The starting design is a 67-residue minibinder of four helices, set against the alpha subunit of nitrile hydratase from Alphaproteobacteria.

Target sequence: MTDHHHHHHPTEPDADNNVPTDGEIWESALRDLLIAKGVITQSMMRQQMDQTASQSASVGAEIIARAWTTPQFKDALLKNPKEALSNSGYDVSGMPDLCIVENQPDIHNVVVCTLCSCYPRFMLGPPPEWYKSAAFRSRIVQEPKDVLLEFGLDLNETTKIRVYDSTADIRYMVMPLRPDGTEHMSADQLKPLITRDTMIGVALPTLPVNAS

Starting binder: MKRLNYMDPDEFEDLLDEYISDEEIKRVFRKLKREYYDDDDGEIDIEAIMDDDSGVVIYDILRKIKQ

Folding the sequences together gives this model.
């Protein structure tokens, strides 16, 4: 058993947990200056943090559920997400390009940002802490099957895993597979099955147990 | 019409330019960075700021103020 090529240094400096990134230091500098200049206040920060924390993946879940139940919309959404959103009444001006990658029975997609934590927040709400971690960002590219197993997702050995790396210019999100046995469900009934983690690709939609 | 909650790096930079010069923020950055690293200045990375949770909060506040 050799450790020099598979040995991670995950216990040596935990940059994500203990030492701030350059981006976090830039943000702190910015916050300090704006507060000192009286442009923003701590109260405004707290109020906005509360608003941001109340965001959810409901926009993403709504759009995916609609795509699952409306083939015409699904086709439009996969072809040109920005146009499909605009035609659905969203203001997409200035929005980065969005690419929705559809899972197939033999293809499982996962999204990441290896350079930072780029994320389609406008669809999914705030990213989870683990999405921003150096461990997730590096390992999901190098050993995606092992990472997904750590999330509890044990994919078939024949399933191909594709990792999509978001940038400032293009954001990726996953359209998860619609679970079998949901053919009669409305979009509203389907939305709870579609979570943030299913649209990142570390989980599958959970079908409720039918009791009758 | 509903606006999606996204961040535009060019817009953020324009909002910041109204209040803060590059030299001001670089000076504070250098001071803060020395507390953690023994490092040089570097260039401002708007996208990295926007990906931090507090950066998103600041961007949203400045947009509201502009209105």
């Amino acid at each position: 058993m050799t450790d020099h090529h598979h040995h991670h240094h995950p216990t040596e400096p935990d940059a994500d947990n203990n030492v701030p990134t350059d981006g976090e230091i830039w943000e702190s500098a910015l916050r300090d200056l704006l507060i000192a200049k009286g442009v923003i206040t701590q109260s405004m920060m707290r109020q906005q943090m509360d608003q941001t924390a109340s965001q959810s993946a409901s926009v993403g879940a709504e759009i995916i559920a609609r795509a699952w139940t409306t083939p015409q919309f699904k086709d439009a959404l996969l072809k040109n997400p920005k146009e499909a959103l605009s035609n659905s009444g969203y203001d997409v001006s200035g929005m980065p390009d969005l690419c929705i990658v559809e899972n197939q029975p033999d293809i499982h997609n996962v999204v990441v940002c290896t350079l930072c934590s780029c994320y389609p927040r406008f669809m999914l709400g705030p990213p989870p802490e683990w999405y921003k971690s150096a461990a997730f960002r590096s390992r999901i590219v190098q050993e995606p099957k092992d990472v997904l197993l750590e999330f509890g997702l044990d994919l078939n050995e024949t399933t191909k895993i594709r990792v999509y790396d978001s940038t400032a210019d293009i954001r990726y999100m996953v359209m998860p597979l619609r679970p079998d046995g949901t053919e009669h469900m409305s979009a509203d009934q389907l939305k709870p099955l579609i979570t943030r983690d299913t649209m990142i690709g570390v989980a599958l939609p959970t079908l409720p147990v039918n009791a009758s | 019409m509903k606006r999606l909650n996204y961040m535009d790096p060019d817009e953020f930079e324009d909002l910041l330019d109204e209040y803060i010069s590059d030299e001001e923020i670089k000076r504070v950055f250098r001071k803060l960075k020395r507390e953690y690293y023994d490092d040089d200045d570097g260039e401002i990375d708007i996208e990295a700021i926007m990906d931090d949770d507090s950066g998103v909060v600041i961007y949203d506040i400045l947009r509201k103020i502009k209105q």

The binder's N-terminal loop runs along target residues Gly89 to Pro96. Its first two helices lie against the target helix bearing Trp26, Leu30 and Leu33, its third approaches Cys116, and its fourth covers Met44, Met45 and Gln48. All structures and binding changes described here are computational predictions, not observations. Each mutant derives from the template, the best design so far. Mutated residues belong to the binder, and their contact partners to the target.

Binding with glutamates in place of Phe29 and Asp51 is predicted to be far stronger. Position 29 leaves Ile25 but keeps Trp26, while position 51 moves from Cys116 and Ser117 to Ala168. The whole pose shifts, so the gain may reflect a better overall fit. This mutant becomes the template.

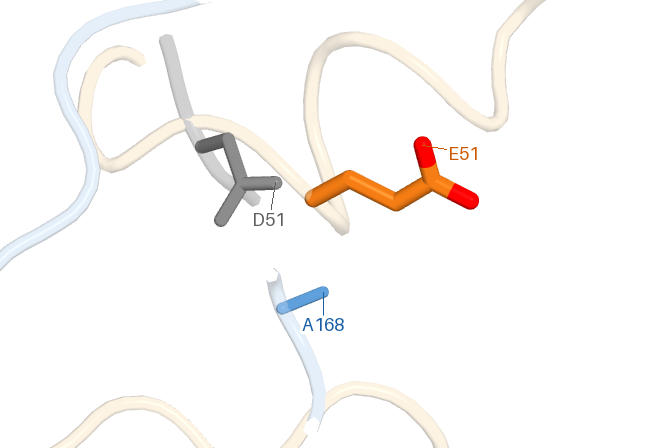
Glutamate in place of Asp51 near target Ala168, with the old binder overlaid on the new pose (old side chain gray, new orange, target blue). Only one of the repeated predictions is pictured each time, with dashes for its possible hydrogen bonds; the description keeps to bonds found in a majority of the models.

With valine in place of Lys2 and leucine in place of Met50, the modelled association deteriorates sharply. Val2 preserves the backbone hydrogen bonds to Gly89 and Asp91, and Leu50 only grazes Arg121, where methionine had no stable partner. These contacts do not explain the loss.

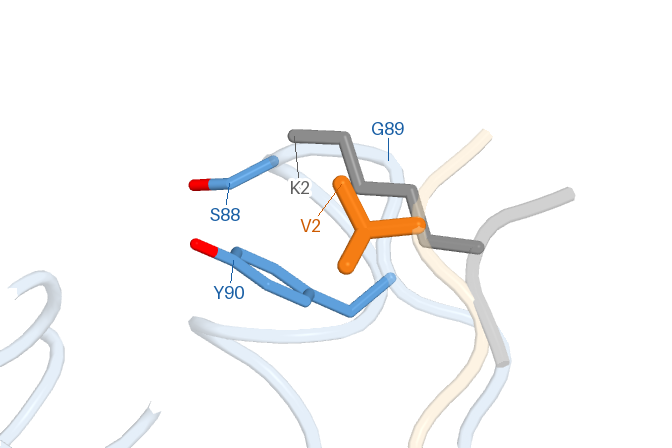
Valine in place of Lys2, beside target Ser88, Gly89 and Tyr90.

The mutant with methionine in place of Asn5, phenylalanine of Tyr37, asparagine of Asp53 and valine of Ile58 is a much weaker predicted binder. Phe37 lacks the hydroxyl to hydrogen-bond with Asp22, neutral Asn53 loses the salt bridge to Arg171, and the shorter Val58 no longer reaches Leu30 or Arg31. Any of these could contribute.

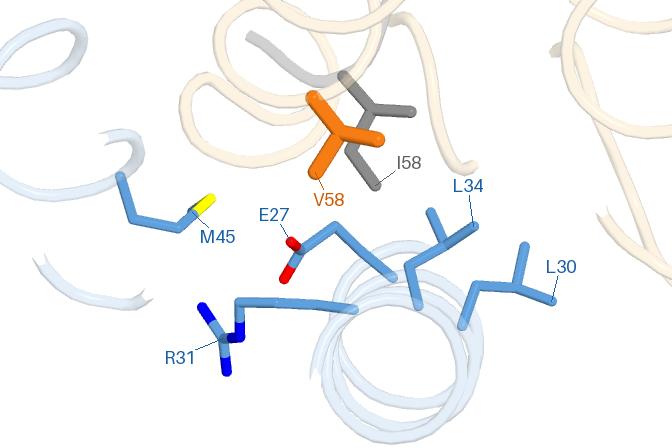
Valine in place of Ile58, among target Glu27, Leu30, Arg31 and Met45.

Given histidine in place of Tyr6, glutamate of Tyr19, glycine of Ala48 and glutamate of Asp60, the binder is expected to bind far worse. No reliable pose emerges. In the template, Tyr6 lies along Val92 to Pro96 and Tyr19 against Val39, so lost aromatic surface is one plausible cause.

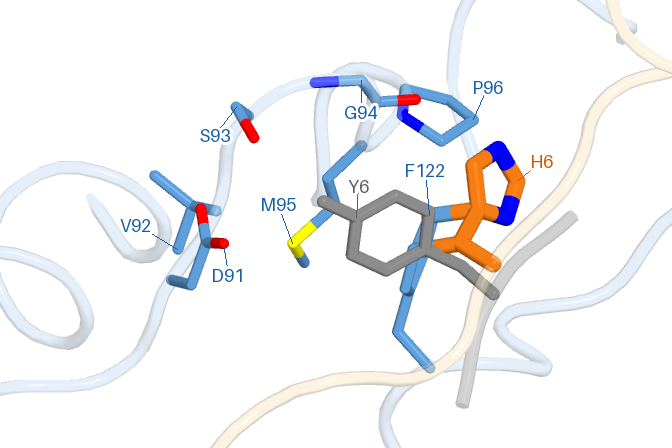
Histidine in place of Tyr6, with target Asp91 to Pro96 and Phe122.

Predicted binding with tyrosines in place of Glu24, Asp53 and Val57 and phenylalanine in place of Asp45 is far weaker. The salt bridges from position 24 to Lys37 and from 53 to Arg171 disappear, and Tyr57 exchanges Met45 for Thr52. New contacts from Tyr24 to the Trp26 helix apparently cannot compensate.

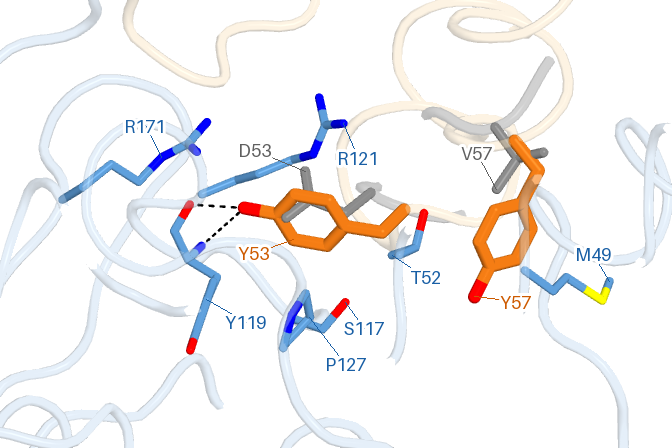
Tyrosines in place of Val57 and Asp53, near target Met49, Thr52, Arg121 and Arg171.

With tyrosine in place of Leu4, threonine of Asn5, methionine of Ile25 and tryptophan of Ile61, the computed association worsens greatly. The placement becomes uncertain. Ile61 had nestled among Ile40, Met44, Met45 and Gln48, where tryptophan may be too bulky.

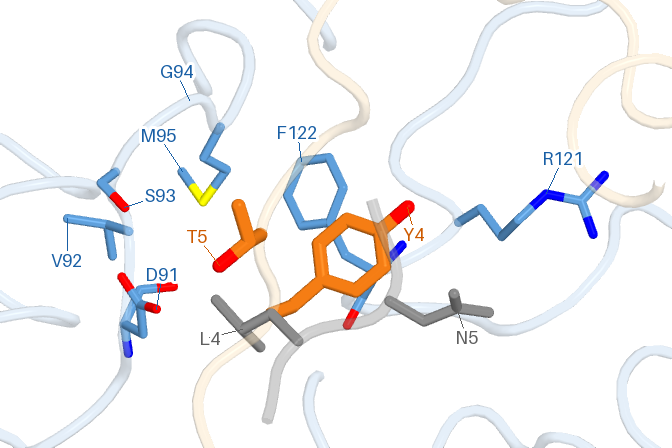
Tyrosine and threonine in place of Leu4 and Asn5, overlaid on the earlier pose near target Met95, Arg121 and Phe122.

The mutant carrying leucine in place of Tyr6, isoleucines of Asp45 and Val57, and tyrosine of Leu62 is predicted to be a far poorer binder. It too has no dependable pose. Leucine cannot supply Tyr6's hydrogen bond to the Ser93 backbone, though the cause remains unresolved.

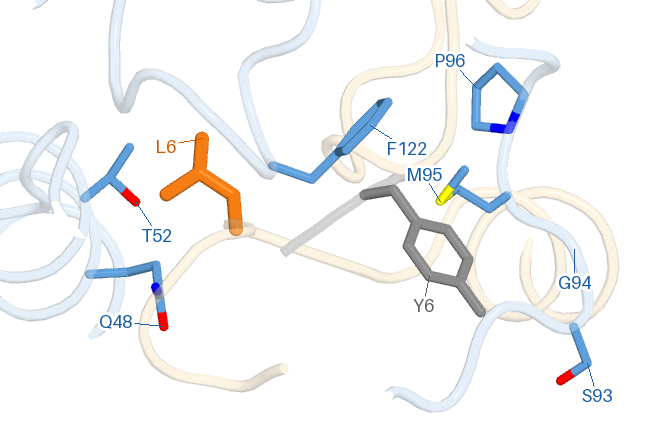
Leucine in place of Tyr6, overlaid on the earlier pose near target Ser93 to Pro96 and Phe122.

If given leucine in place of Ile20 and threonine of Asp52, the binder is expected to bind worse. Leu20 retains Leu33 and Leu34, whereas Thr52 loses the aspartate's hydrogen bond to Thr21. Binder Ile44 also parts from Asp22, Ile25 and Trp26, suggesting a looser hold on that helix.

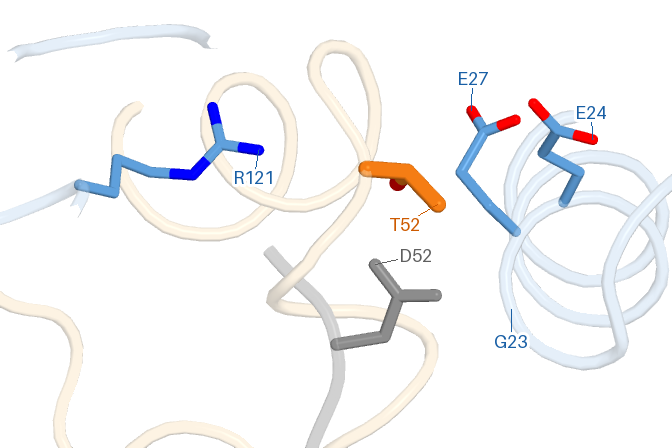
Threonine in place of Asp52, near target Gly23, Glu24 and Glu27, with the old binder overlaid on the new pose.

Binding with tyrosine in place of Leu4, methionine of Ile20, aspartate of Glu24 and asparagine of Glu51 is computed to be much weaker. Asp24 still pairs with Lys37, but Asn51 leaves Ala168, and Tyr4 trades Tyr90 for Gln55 and Val59. Binder Met1 and Lys2 lose contacts around Tyr90, perhaps displaced by the larger ring.

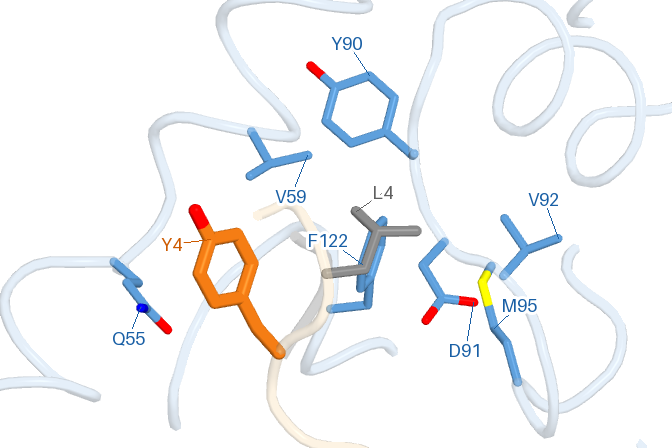
Tyrosine in place of Leu4, among target Gln55, Val59, Tyr90 and Phe122.

With valine in place of Lys2 and lysine of Ser54, the predicted association declines. Val2 again keeps its backbone bonds. Serine sat against Gly23 and Glu24, whereas Lys54 reaches Glu27 and Met49 and brings its positive charge near Arg31, a possible source of repulsion.

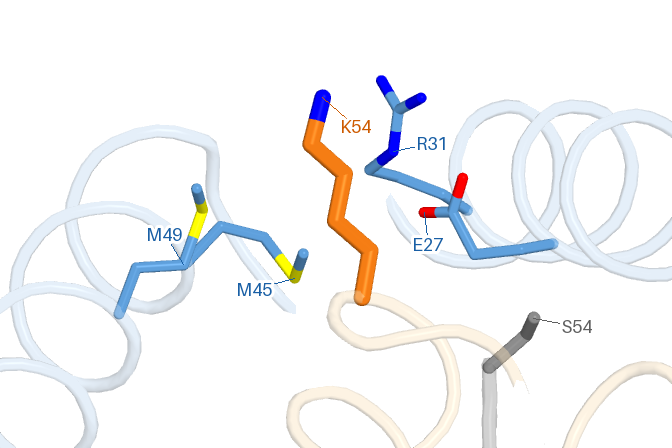
Lysine in place of Ser54, near target Glu27, Arg31 and Met49, with the old binder overlaid on the new pose.

The mutant with aspartate in place of Glu24 and leucine of Asp52 is a weaker binder in the model. The Lys37 salt bridge survives, but Leu52 forfeits the hydrogen bond to Thr21 and lies against Glu24 and Glu27, probably poor surroundings for a hydrocarbon side chain.

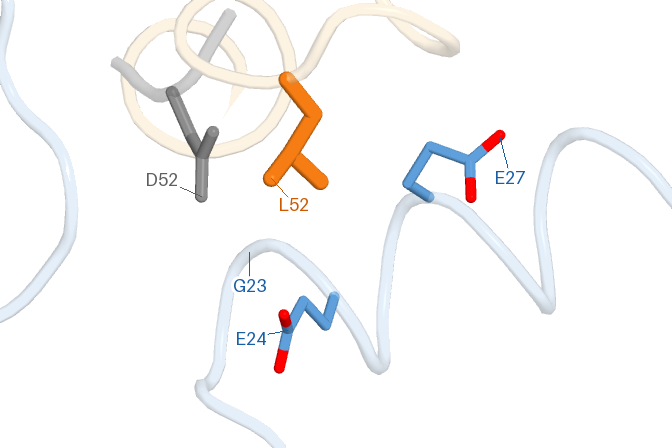
Leucine in place of Asp52, near target Gly23, Glu24 and Glu27, with the old binder overlaid on the new pose.

Given valine in place of Lys2, leucine of Val28, glutamate of Asp53 and methionine of Ile61, the binder is predicted to bind better. Leu28 extends beyond Trp26 to Ala29 and Leu33, and the longer Glu53 forms salt bridges with Arg121 as well as Arg171. Val2 and Met61 keep their predecessors' partners. Added reach may explain the gain, although no mutation is tested alone. All four enter the template.

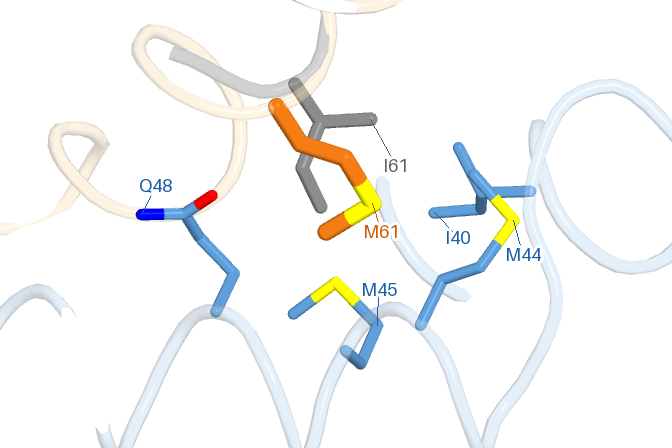
Methionine in place of Ile61, among target Ile40, Met44, Met45 and Gln48.

Modelled binding with glutamate in place of Met1, alanine of Val2, isoleucine of Tyr6 and histidine of Asp60 is far weaker. The first two residues largely release Gly89 to Asp91, and Ile6 lacks the tyrosine's hydrogen bond, which in this template goes to the Asp91 backbone. His60 loses the Thr52 hydrogen bond and Arg121 salt bridge, so separate anchors seem to loosen together.

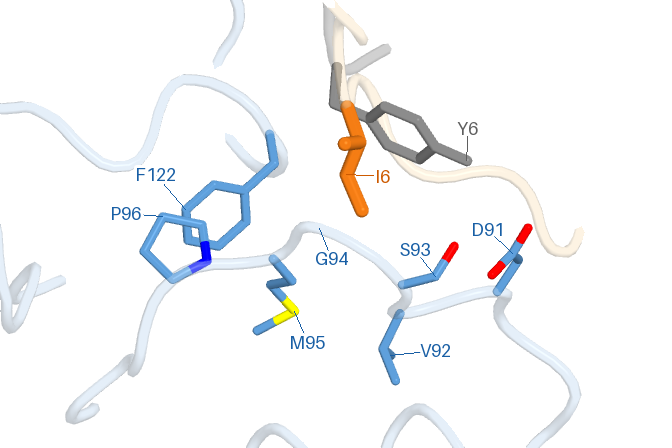
Isoleucine in place of Tyr6, beside target Asp91 to Pro96 and Phe122.

With phenylalanine in place of Tyr6, methionine of Tyr36, glutamine of Val56 and tyrosine of Ile58, the predicted association deteriorates greatly. Phe6 keeps the ring contacts but not the bond to Asp91. Met36 moves from Ile25 to Asp22, Gln56 stays against Arg121, and Tyr58 hydrogen-bonds to Glu27 but leaves Leu30. The missing hydroxyl at position 6 is one suspect among several.

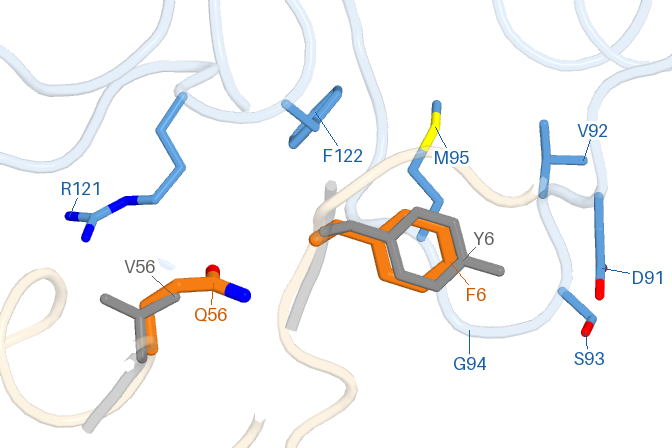
Phenylalanine in place of Tyr6 and glutamine of Val56, near target Asp91, Met95, Arg121 and Phe122.

The mutant with phenylalanine in place of Ile49 and methionine of Ile58 is predicted to be about as effective a binder as the template. Phe49 adds Gly23 to Trp26, Glu27 and Leu30, while Met58 exchanges Glu27 for Leu34. Both remain hydrophobic and cover Leu30, which may explain the tolerance. Neither is retained.

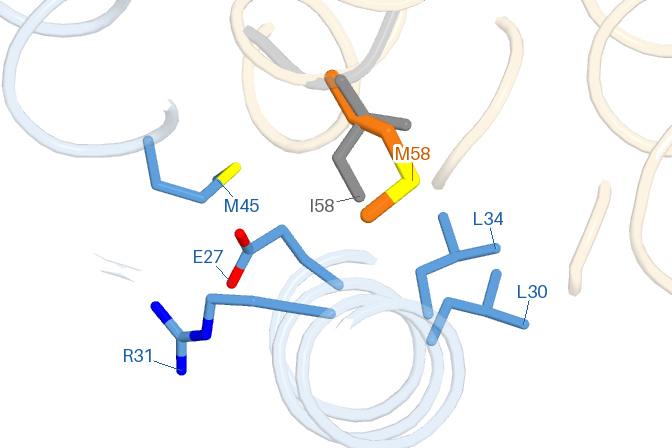
Methionine in place of Ile58, among target Glu27, Leu30, Arg31 and Leu34.

If given leucine in place of Tyr6 and threonine of Lys64, the binder is expected to bind far worse. Leu6 loses Val92 and the bond to Asp91, and Thr64 appears too short to maintain lysine's hydrogen bonds to Gln48 and Gln51.

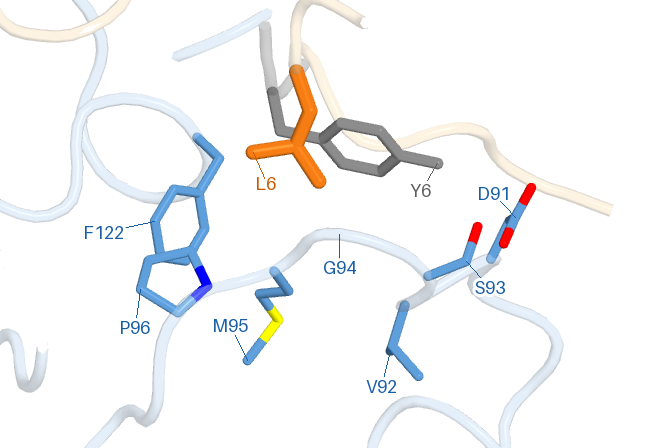
Leucine in place of Tyr6, beside target Asp91 to Pro96 and Phe122.

Binding with serine in place of Val2 and tryptophan of Leu62 is predicted to be much weaker. No trustworthy pose is found. Val2 had rested against Tyr90, and Leu62 only brushed Leu34, Val39 and Ile40; tryptophan there might crowd the interface or disturb the binder's fold.

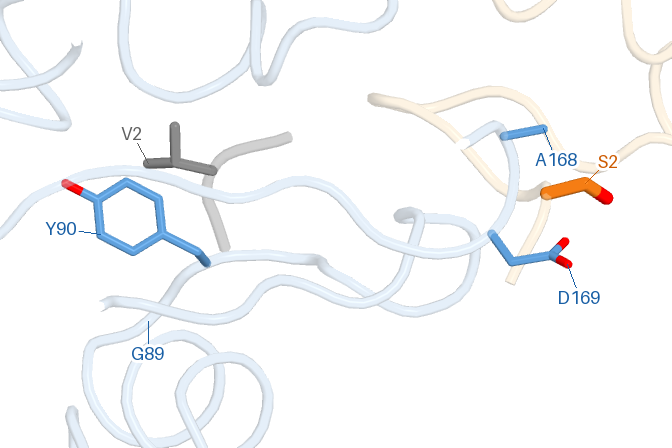
Serine in place of Val2, overlaid on the earlier pose near target Gly89 and Tyr90.

The best design is therefore the template carrying Val2, Leu28, Glu29, Glu51, Glu53 and Met61. Its interface is modelled with confidence, and it is predicted to bind far better than the starting design.

Final binder: MVRLNYMDPDEFEDLLDEYISDEEIKRLERKLKREYYDDDDGEIDIEAIMEDESGVVIYDMLRKIKQ

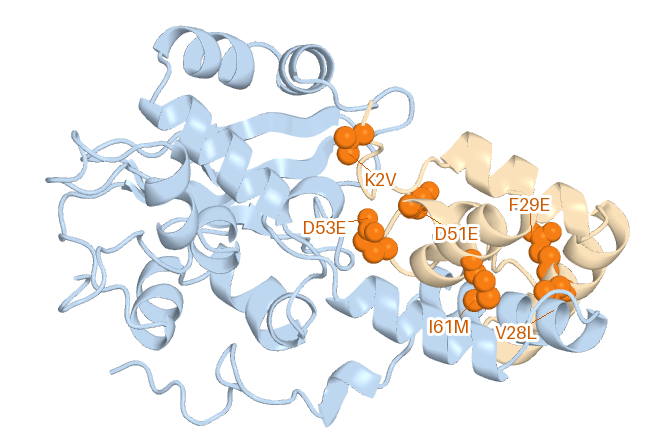
The final complex, with the target pale blue, the binder pale orange and side chains differing from the start as orange spheres.

Since mutations always come in groups, the preferences of single positions are inferences. The predictions favor a binder whose N-terminal backbone pairs with target Gly89 and Asp91, followed by tyrosine at position 6 to supply both a ring and a hydroxyl. They favor hydrophobic side chains at binder positions 28, 49 and 58 against the target's Trp26 helix, and a moderately sized one at 61 against Met44 and Met45. Around these, acidic binder residues suit the target's positive charges, with 24 facing Lys37, 53 facing Arg121 and Arg171, and 60 facing Arg121. Binder Lys64 serves the target's glutamines, and glutamates at 29 and 51 accompany the favored pose. The predictions argue against replacing Tyr6 or Asp52, neutralizing the salt bridges, placing lysine at 54, and introducing large aromatic residues at 4, 61 or 62.